Researcher: A phenylalanine lies among aliphatic and charged side chains on a helical face of bAvd, a diversity-generating retroelement protein from Archaea. That face is our target, and the binder is a nanobody.

Target: MQDLKLFQKSYDFYEEVYPTLKNFPQSERFVMVQKIQDSFLEFISHIISARKASNTLHHLRKADRELEKTKIFFRLSRDLGFISSGQHENISEDLVELGKMLGGWIENEK

Starting binder: QVQLQESGGGLVQPGGSLRLSCAASGDISSIYFMGWYRQSPGKQRELVATIVNGDIKFHVYSVKGRFTISRENAKNAWYLQMNSLKPEDTGVYYCHAVDEDVEHSWGQGTQVTVSS

Co-folded model of the target and the binder:
């Protein structure tokens, strides 16, 4: 099922990236890490709601926006020097895969 | 999608100051990311400073203490105050916005030249 696979992959991504977030420079940790966590957990929340809600496509589109915001936050983190270019490349590959899975689900719901 | 136009670039001597302005075609209160990027000769476009979620400001290390990003919602604009300019700051400066629908907008660029 597209919904279960996307949820599991999103959960696995968060577990995998969590150590990277803990290693952000101390002074920016509250601000940038909080924004990353808020945005990605909002993405997950909308994925969960899309499985159970009567307006599935609405939740999927909200999830898509939060996923795109998450990508921007990680790119900013690279540009600001909070993560390496190699870390960003790996994270970006995972987020792109989540986006492809989400896009497939959106197309199936239209 | 908002339309953006930069102004305020020019030629300045080392140690001088410039203030860049980015004018937006509409209300900027819904813009999530407001930023300034620059492209130096022979280099790729790079971040200079950004305002996130309307009030959280980040500046790259090379400009901290010298440049300040700010915004003025009443004028639908944001700014980059550049002090203590160095030859290394020479480049084309672009403003950048990402709105609530995650749509990106770029200005056309304004030249900043720091030389004797």
């Amino acid at each position: 099922m597209q919904d279960l696979k996307l949820f599991q992959k999103s959960y696995d991504f968060y577990e995998e990236v969590y150590p990277t977030l803990k290693n952000f420079p101390q002074s920016e940790r509250f601000v940038m890490v909080q924004k990353i966590q808020d945005s990605f957990l909002e993405f997950i929340s909308h994925i969960i709601s899309a499985r159970k809600a009567s307006n599935t496509l609405h939740h999927l589109r909200k999830a898509d926006r939060e996923l795109e915001k998450t990508k921007i936050f990680f790119r900013l983190s690279r540009d600001l020097g909070f993560i390496s270019s190699g870390q960003h490349e790996n994270i970006s590959e995972d987020l792109v895969e989540l986006g492809k899975m989400l896009g497939g689900w959106i197309e199936n719901e239209k | 999608q908002v339309q953006l136009q930069e102004s305020g670039g020019g030629l300045v001597q080392p140690g001088g100051s410039l203030r860049l302005s980015c004018a937006a075609s509409g209300d900027i209160s819904s813009i999530y990311f407001m930023g300034w990027y620059r492209q130096s000769p022979g280099k790729q476009r790079e971040l200079v400073a950004t305002i996130v979620n309307g009030d959280i400001k980040f500046h790259v290390y090379s400009v901290k203490g010298r440049f300040t990003i700010s915004r003025e919602n009443a004028k639908n604009a944001w700014y980059l105050q550049m002090n203590s300019l160095k030859p290394e700051d020479t480049g084309v400066y672009y403003c950048h916005a990402v709105d609530e629908d995650v749509e990106h907008s770029w200005g056309q660029g304004t030249q900043v030249t720091v030389s004797s």

Modeller: That phenylalanine is target F73. Numbering runs sequentially along each chain, with no antibody scheme. All structures and effects here are computed by a structural model, so they are plausible but unverified. Each variant is compared with the reference, the best design so far.

Researcher: Binder Y32, in CDR1, rests on target K69. Does Y32F increase binding, decrease it or leave it unchanged?

Modeller: Predicted binding decreases sharply. F32 touches target K69 and F73, while binder V98 loses target I72. The contacts don't explain why removing a hydroxyl costs so much.

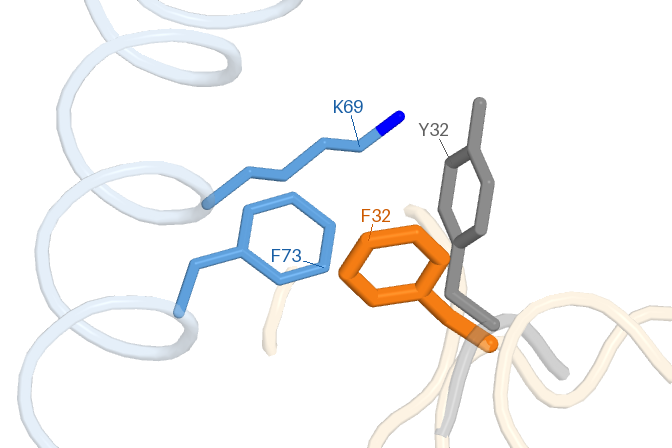
Y32F beside target K69 and F73, with the old side chain gray, the new one orange and target residues blue. Here and below, any dashes link polar atoms that lie close in one sampled model; the text counts only contacts that most of the models share.

Researcher: Binder N53, in CDR2, grazes target K35. Does N53D bind more tightly?

Modeller: Yes, it is predicted to, and it becomes the reference. D53 packs against K35 and forms a salt bridge with it. The shape hardly changes, so the negative charge probably supplies the gain.

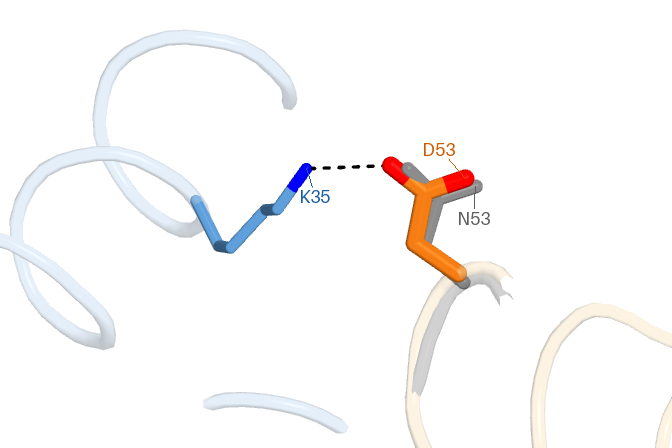
N53D beside target K35.

Researcher: Binder Y32 now touches target K69 and F73, and I56 in CDR2 touches target V31 and K35. Claim: Y32F/I56T is a better binder.

Modeller: Disagree; it is modelled as worse. F32 meets target K69 and I72, and T56 keeps only K35. Binder F33, D53 and F58 also lose packing, suggesting a looser fit.

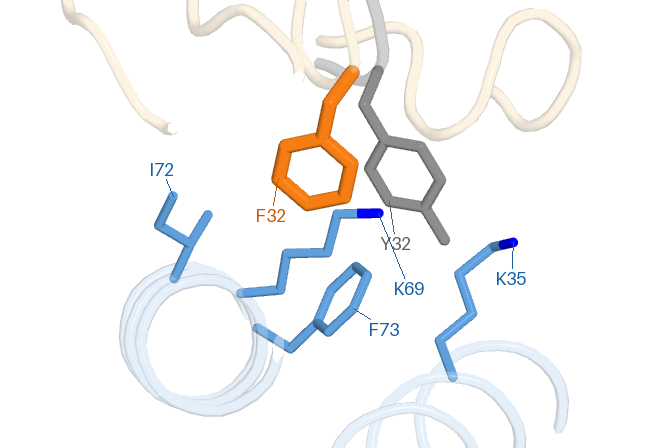
Y32F with target K35, K69, I72 and F73.

Researcher: Binder F58, in CDR2, covers target V31, M32, L80 and F82. I56 lies alongside, and H104 in CDR3 brushes target I72. Classify I56F/F58Y/H104R.

Modeller: A large predicted decrease, with no reliable docking. Extra bulk and a hydroxyl may disturb that hydrophobic patch, but no mutation is isolated.

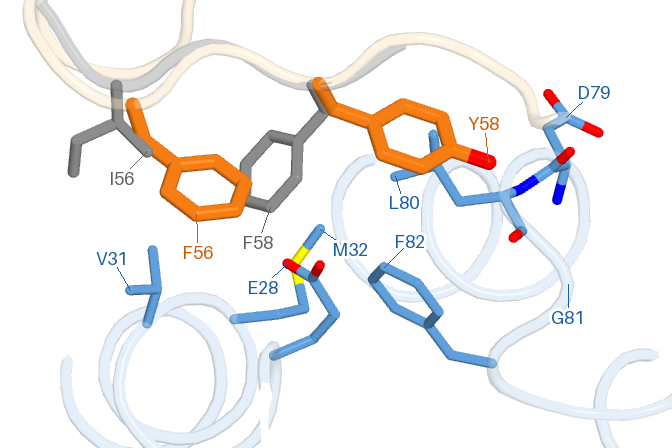
F58Y and I56F, laid onto the earlier pose, near target V31, M32, L80 and F82.

Researcher: Binder V98, in CDR3, contacts target I72. Is V98I tighter?

Modeller: No, predicted binding is weaker. I98 still meets I72, but binder F58 loses target V31 and binder V102 loses target R65. The extra carbon may nudge the binder out of position.

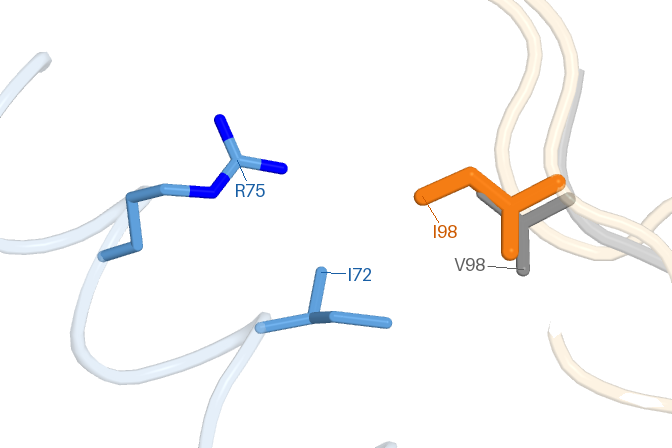
V98I near target I72 and R75.

Researcher: Binder V102, in CDR3, lies on target R65 and E68, with Y32 and I56 placed as before. Claim: Y32F/I56T/V102F binds better.

Modeller: Agree, by prediction, and all three carry forward. F102 spans target R65, E68, K69 and I72; F32 covers K69, I72 and F73; T56 hydrogen-bonds to K35. Binder D53 adds a salt bridge to target K69, though binder F33 and L47 lose some packing. Since Y32F/I56T lost against the same reference, V102F makes the difference here, probably by laying its ring across the hydrocarbon stems of those charged side chains.

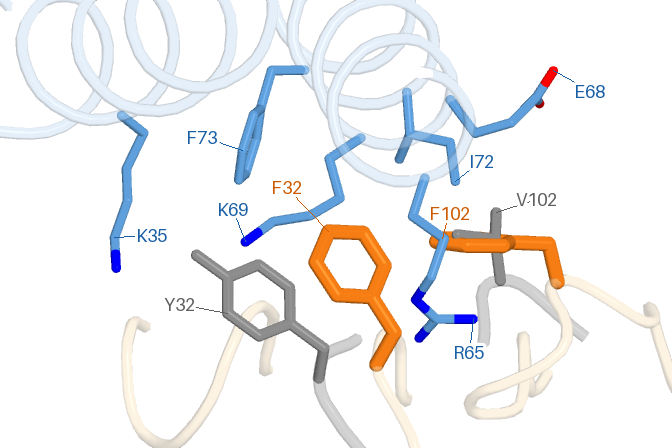
V102F and Y32F with target R65, E68, K69, I72 and F73.

Researcher: Binder D53 pairs with target K35 and K69, and F58 covers target V31, M32 and L80. What is the effect of D53N/F58V?

Modeller: Computed binding falls steeply, and the placement is uncertain. Losing the charge, the ring or both could be responsible.

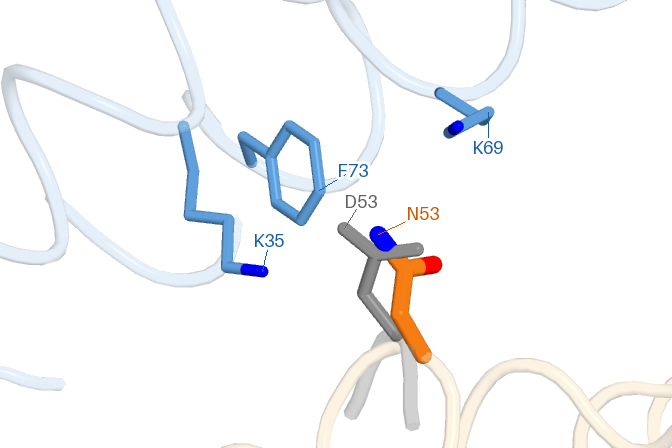
D53N near target K35, K69 and F73.

Researcher: Binder F32 sits on target K69, I72 and F73, and D53 bridges the two target lysines. Does F32Q/D53G bind more tightly?

Modeller: No, it is expected to be weaker. Q32 only skims K69, and G53 only skims K35. Binder F33 picks up target I72 and F73, perhaps partly replacing the lost packing.

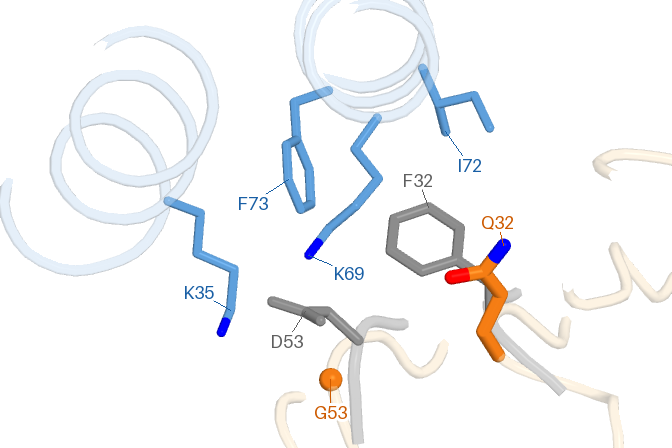
D53G and F32Q with target K35, K69, I72 and F73.

Researcher: Binder T56 hydrogen-bonds to target K35, V98 hardly reaches target I72, and F102 spans target R65 to I72. Claim: T56H/V98N/F102L is better.

Modeller: Disagree; it is predicted to be far worse and finds no dependable pose. Less hydrophobic cover near I72 is one possible cause.

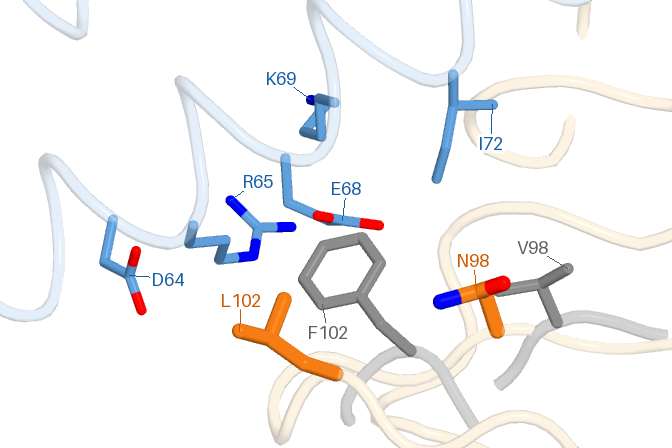
F102L and V98N near target R65, E68, K69 and I72.

Researcher: Binder F58 covers target V31, M32 and L80, and the backbone of binder E100, in CDR3, hydrogen-bonds to target R65. Classify F58L/E100D.

Modeller: Decreased, in the prediction. D100 keeps that bond and adds a salt bridge to R65, but L58 reaches only L80. The new charge pair apparently cannot make up for the lost packing.

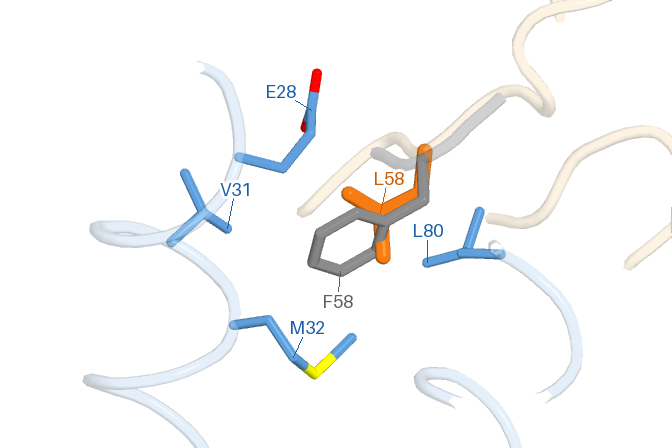
F58L near target V31, M32 and L80.

Researcher: Binder D53 touches target F73 as well as pairing with K35 and K69. Is D53N alone tighter?

Modeller: No, modelled binding is much weaker. N53 makes only glancing contact with K35 and F73, and both salt bridges vanish. This mirrors N53D and points again to charge.

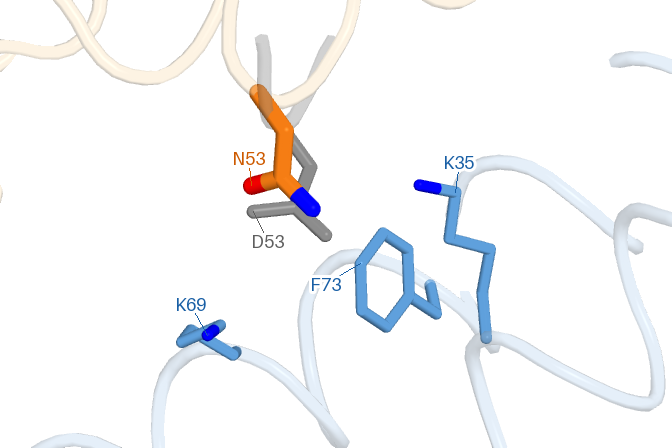
D53N with target K35, K69 and F73.

Researcher: Binder F32 covers target K69, I72 and F73, and F58 covers the patch around target M32. Claim: F32I/F58V improves binding.

Modeller: Disagree; the prediction is much worse, with no trustworthy arrangement. These smaller branched side chains probably cover too little where two rings lay.

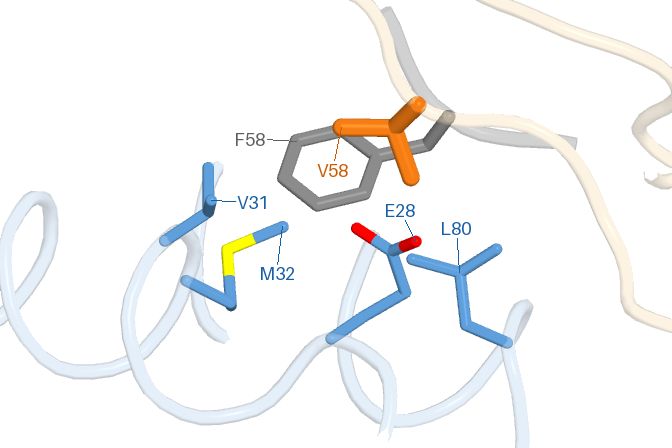
F58V near target V31, M32 and L80.

Researcher: Binder V52, in CDR2, rests on target F73, with D53 at the lysines and F58 on its patch. How would you classify V52S/D53F/F58Y?

Modeller: As a large predicted decrease, without a settled pose. The variant removes the acid and makes two hydrophobic contacts more polar, and any of these could hurt.

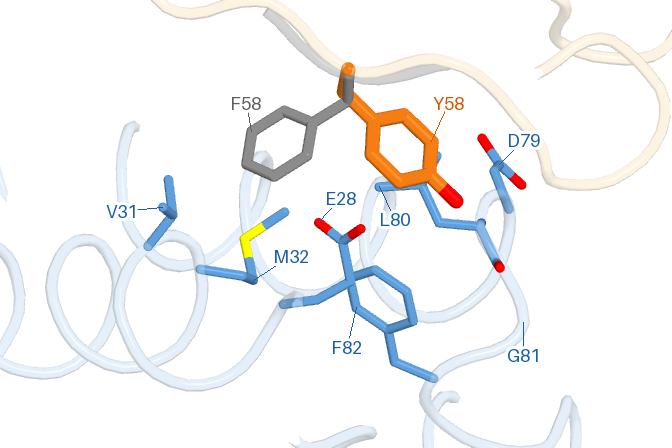
F58Y, laid onto the earlier pose, near target V31, M32, L80 and F82.

Researcher: Binder F33, in CDR1, touches target L76, next to F32 on target K69, I72 and F73. Does F32V/F33D bind more tightly?

Modeller: No, it is computed to be far weaker, and its position is unresolved. A carboxylate against leucine would be costly to bury, and shrinking F32 may add to the loss.

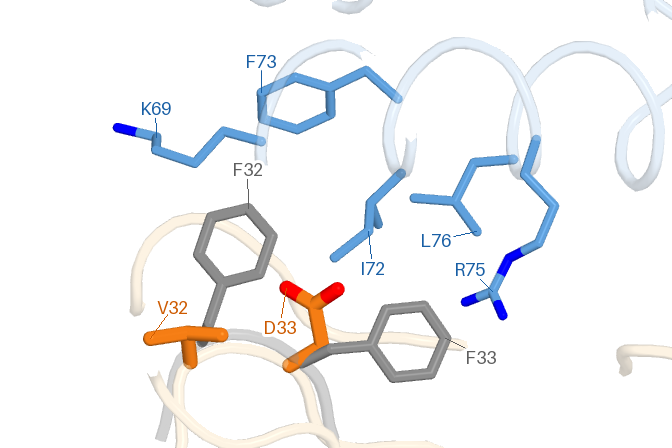
F32V and F33D, laid onto the earlier pose, near target K69, I72, F73 and L76.

Researcher: Binder D53 holds both target lysines, and F102 lies across target R65, E68, K69 and I72. Claim: D53Y/F102L is a better binder.

Modeller: Disagree; it is predicted to be much worse. Y53 touches K35 and hydrogen-bonds to K69, a likely poor substitute for two salt bridges. L102 reaches only R65 and E68.

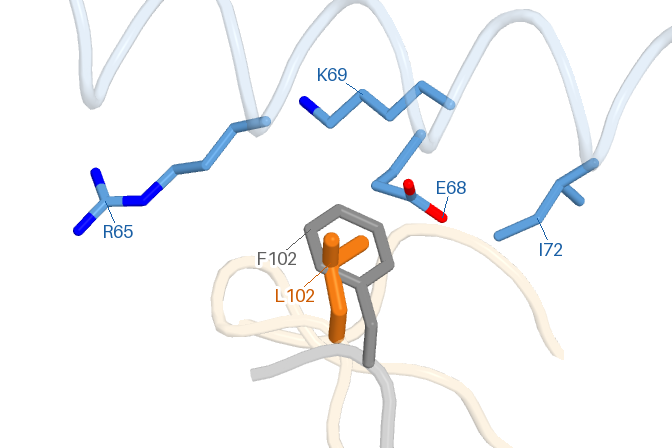
F102L with target R65, E68, K69 and I72.

Researcher: Binder T56 hydrogen-bonds to target K35, and F102 has those same four partners. Classify T56L/F102L.

Modeller: Expected binding drops heavily. L56 packs against target V31 and K35 without the hydrogen bond. L102 again misses K69 and I72, and binder D53 loses its bridge to K69. The ring may help hold that lysine in place, though T56L could also contribute.

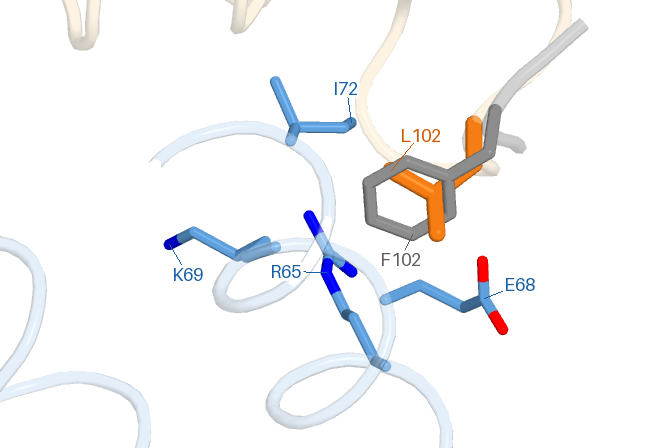
F102L beside target R65, E68, K69 and I72.

Researcher: Binder V52 contacts target F73, V98 grazes target I72, and F102 spans target R65 to I72. Is V52G/V98I/F102Y tighter?

Modeller: No, predicted binding is far weaker, with no credible docking. Glycine removes a contact with F73, and V98I was unfavorable earlier, so tyrosine cannot be judged separately.

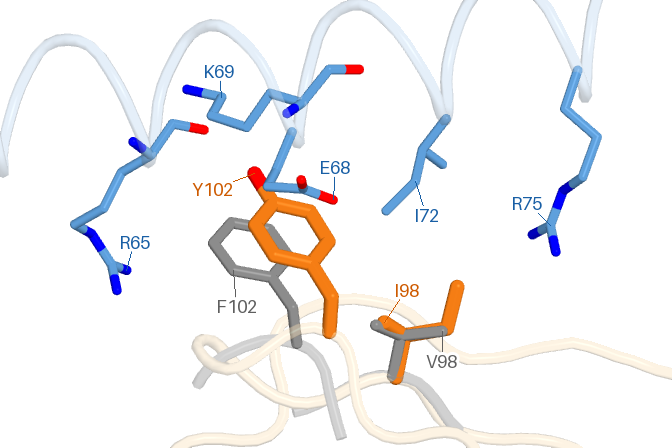
F102Y and V98I, laid onto the earlier pose, near target R65, E68, K69 and I72.

Researcher: Binder D101, in CDR3, now just brushes target R65, while F102 packs on it, E68, K69 and I72. Claim: D101E/F102D binds better.

Modeller: Disagree; it is modelled as far worse and cannot be placed with confidence. Aspartate gives up the ring's surface and may be repelled by target E68, despite the basic residues nearby.

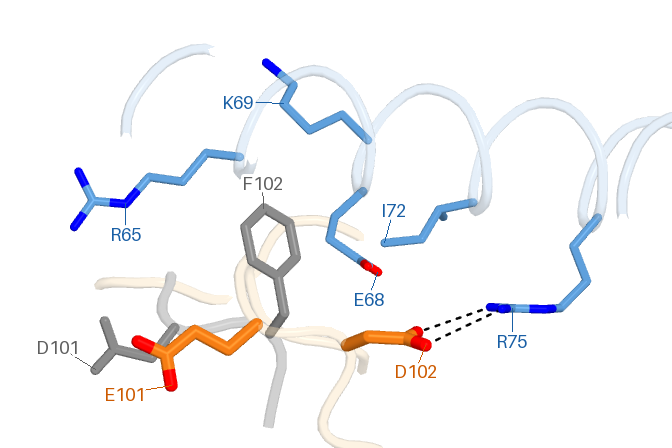
F102D and D101E near target R65, E68, K69 and I72.

Researcher: Binder F33 touches target L76, and D53 meets target K35, K69 and F73. What does F33V/D53E do to binding?

Modeller: Predicted binding increases, making this the reference. E53 keeps both salt bridges and the F73 contact, while V33 only skims target I72 and L76. Binder V52 gains target K35, F58 gains F82 and V60 gains L80, although binder T56 loses its hydrogen bond and T50 leaves target L76. A longer acid and a smaller residue at 33 may let the binder settle differently, but their effects are not separated.

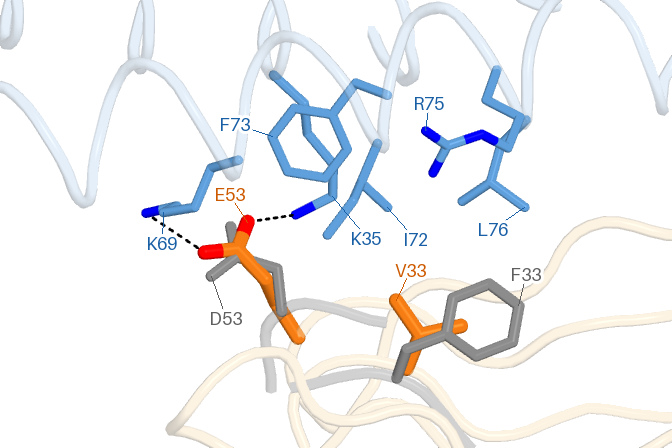
D53E and F33V with target K35, K69, I72, F73 and L76.

Researcher: Which design is best overall?

Modeller: That last variant, Y32F/F33V/N53E/I56T/V102F relative to the start. It is predicted to bind far better than the starting binder, with a confidently modelled interface.

Final binder: QVQLQESGGGLVQPGGSLRLSCAASGDISSIFVMGWYRQSPGKQRELVATIVEGDTKFHVYSVKGRFTISRENAKNAWYLQMNSLKPEDTGVYYCHAVDEDFEHSWGQGTQVTVSS

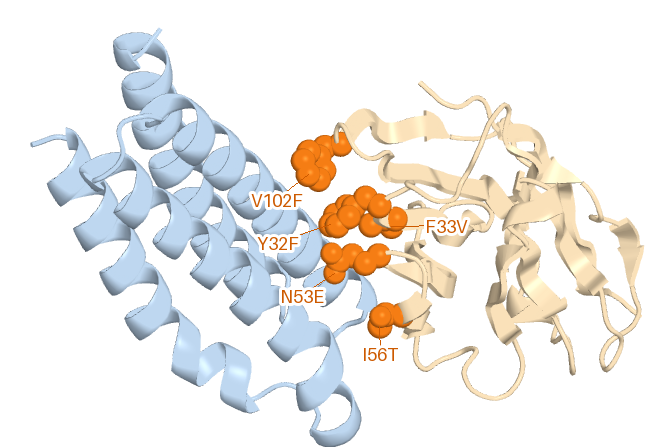
The whole final complex, target pale blue and binder pale orange, with side chains that differ from the start as orange spheres.

Researcher: What does this target want from a binder?

Modeller: The predictions favor an acid at binder position 53, between target K35 and K69, and phenylalanine at three positions. Binder F58 covers target V31, M32, L80 and F82. Binder F102 spans target R65, E68, K69 and I72. Binder F32 covers target K69, I72 and F73, though it appears in improved designs only alongside T56 and F102.

In support, binder V52 packs on target K35 and F73, and T56 on K35. Framework L47 and V60 meet target L80, binder K64 pairs with target E28, and the backbone of binder E100 bonds to target R65. Position 33 need not be aromatic.

The predictions argue against neutralizing position 53 or enlarging V98. Variants that shrink or add polarity to the three rings, or put an acid at 33, also fare badly, though those mutations always come in combination.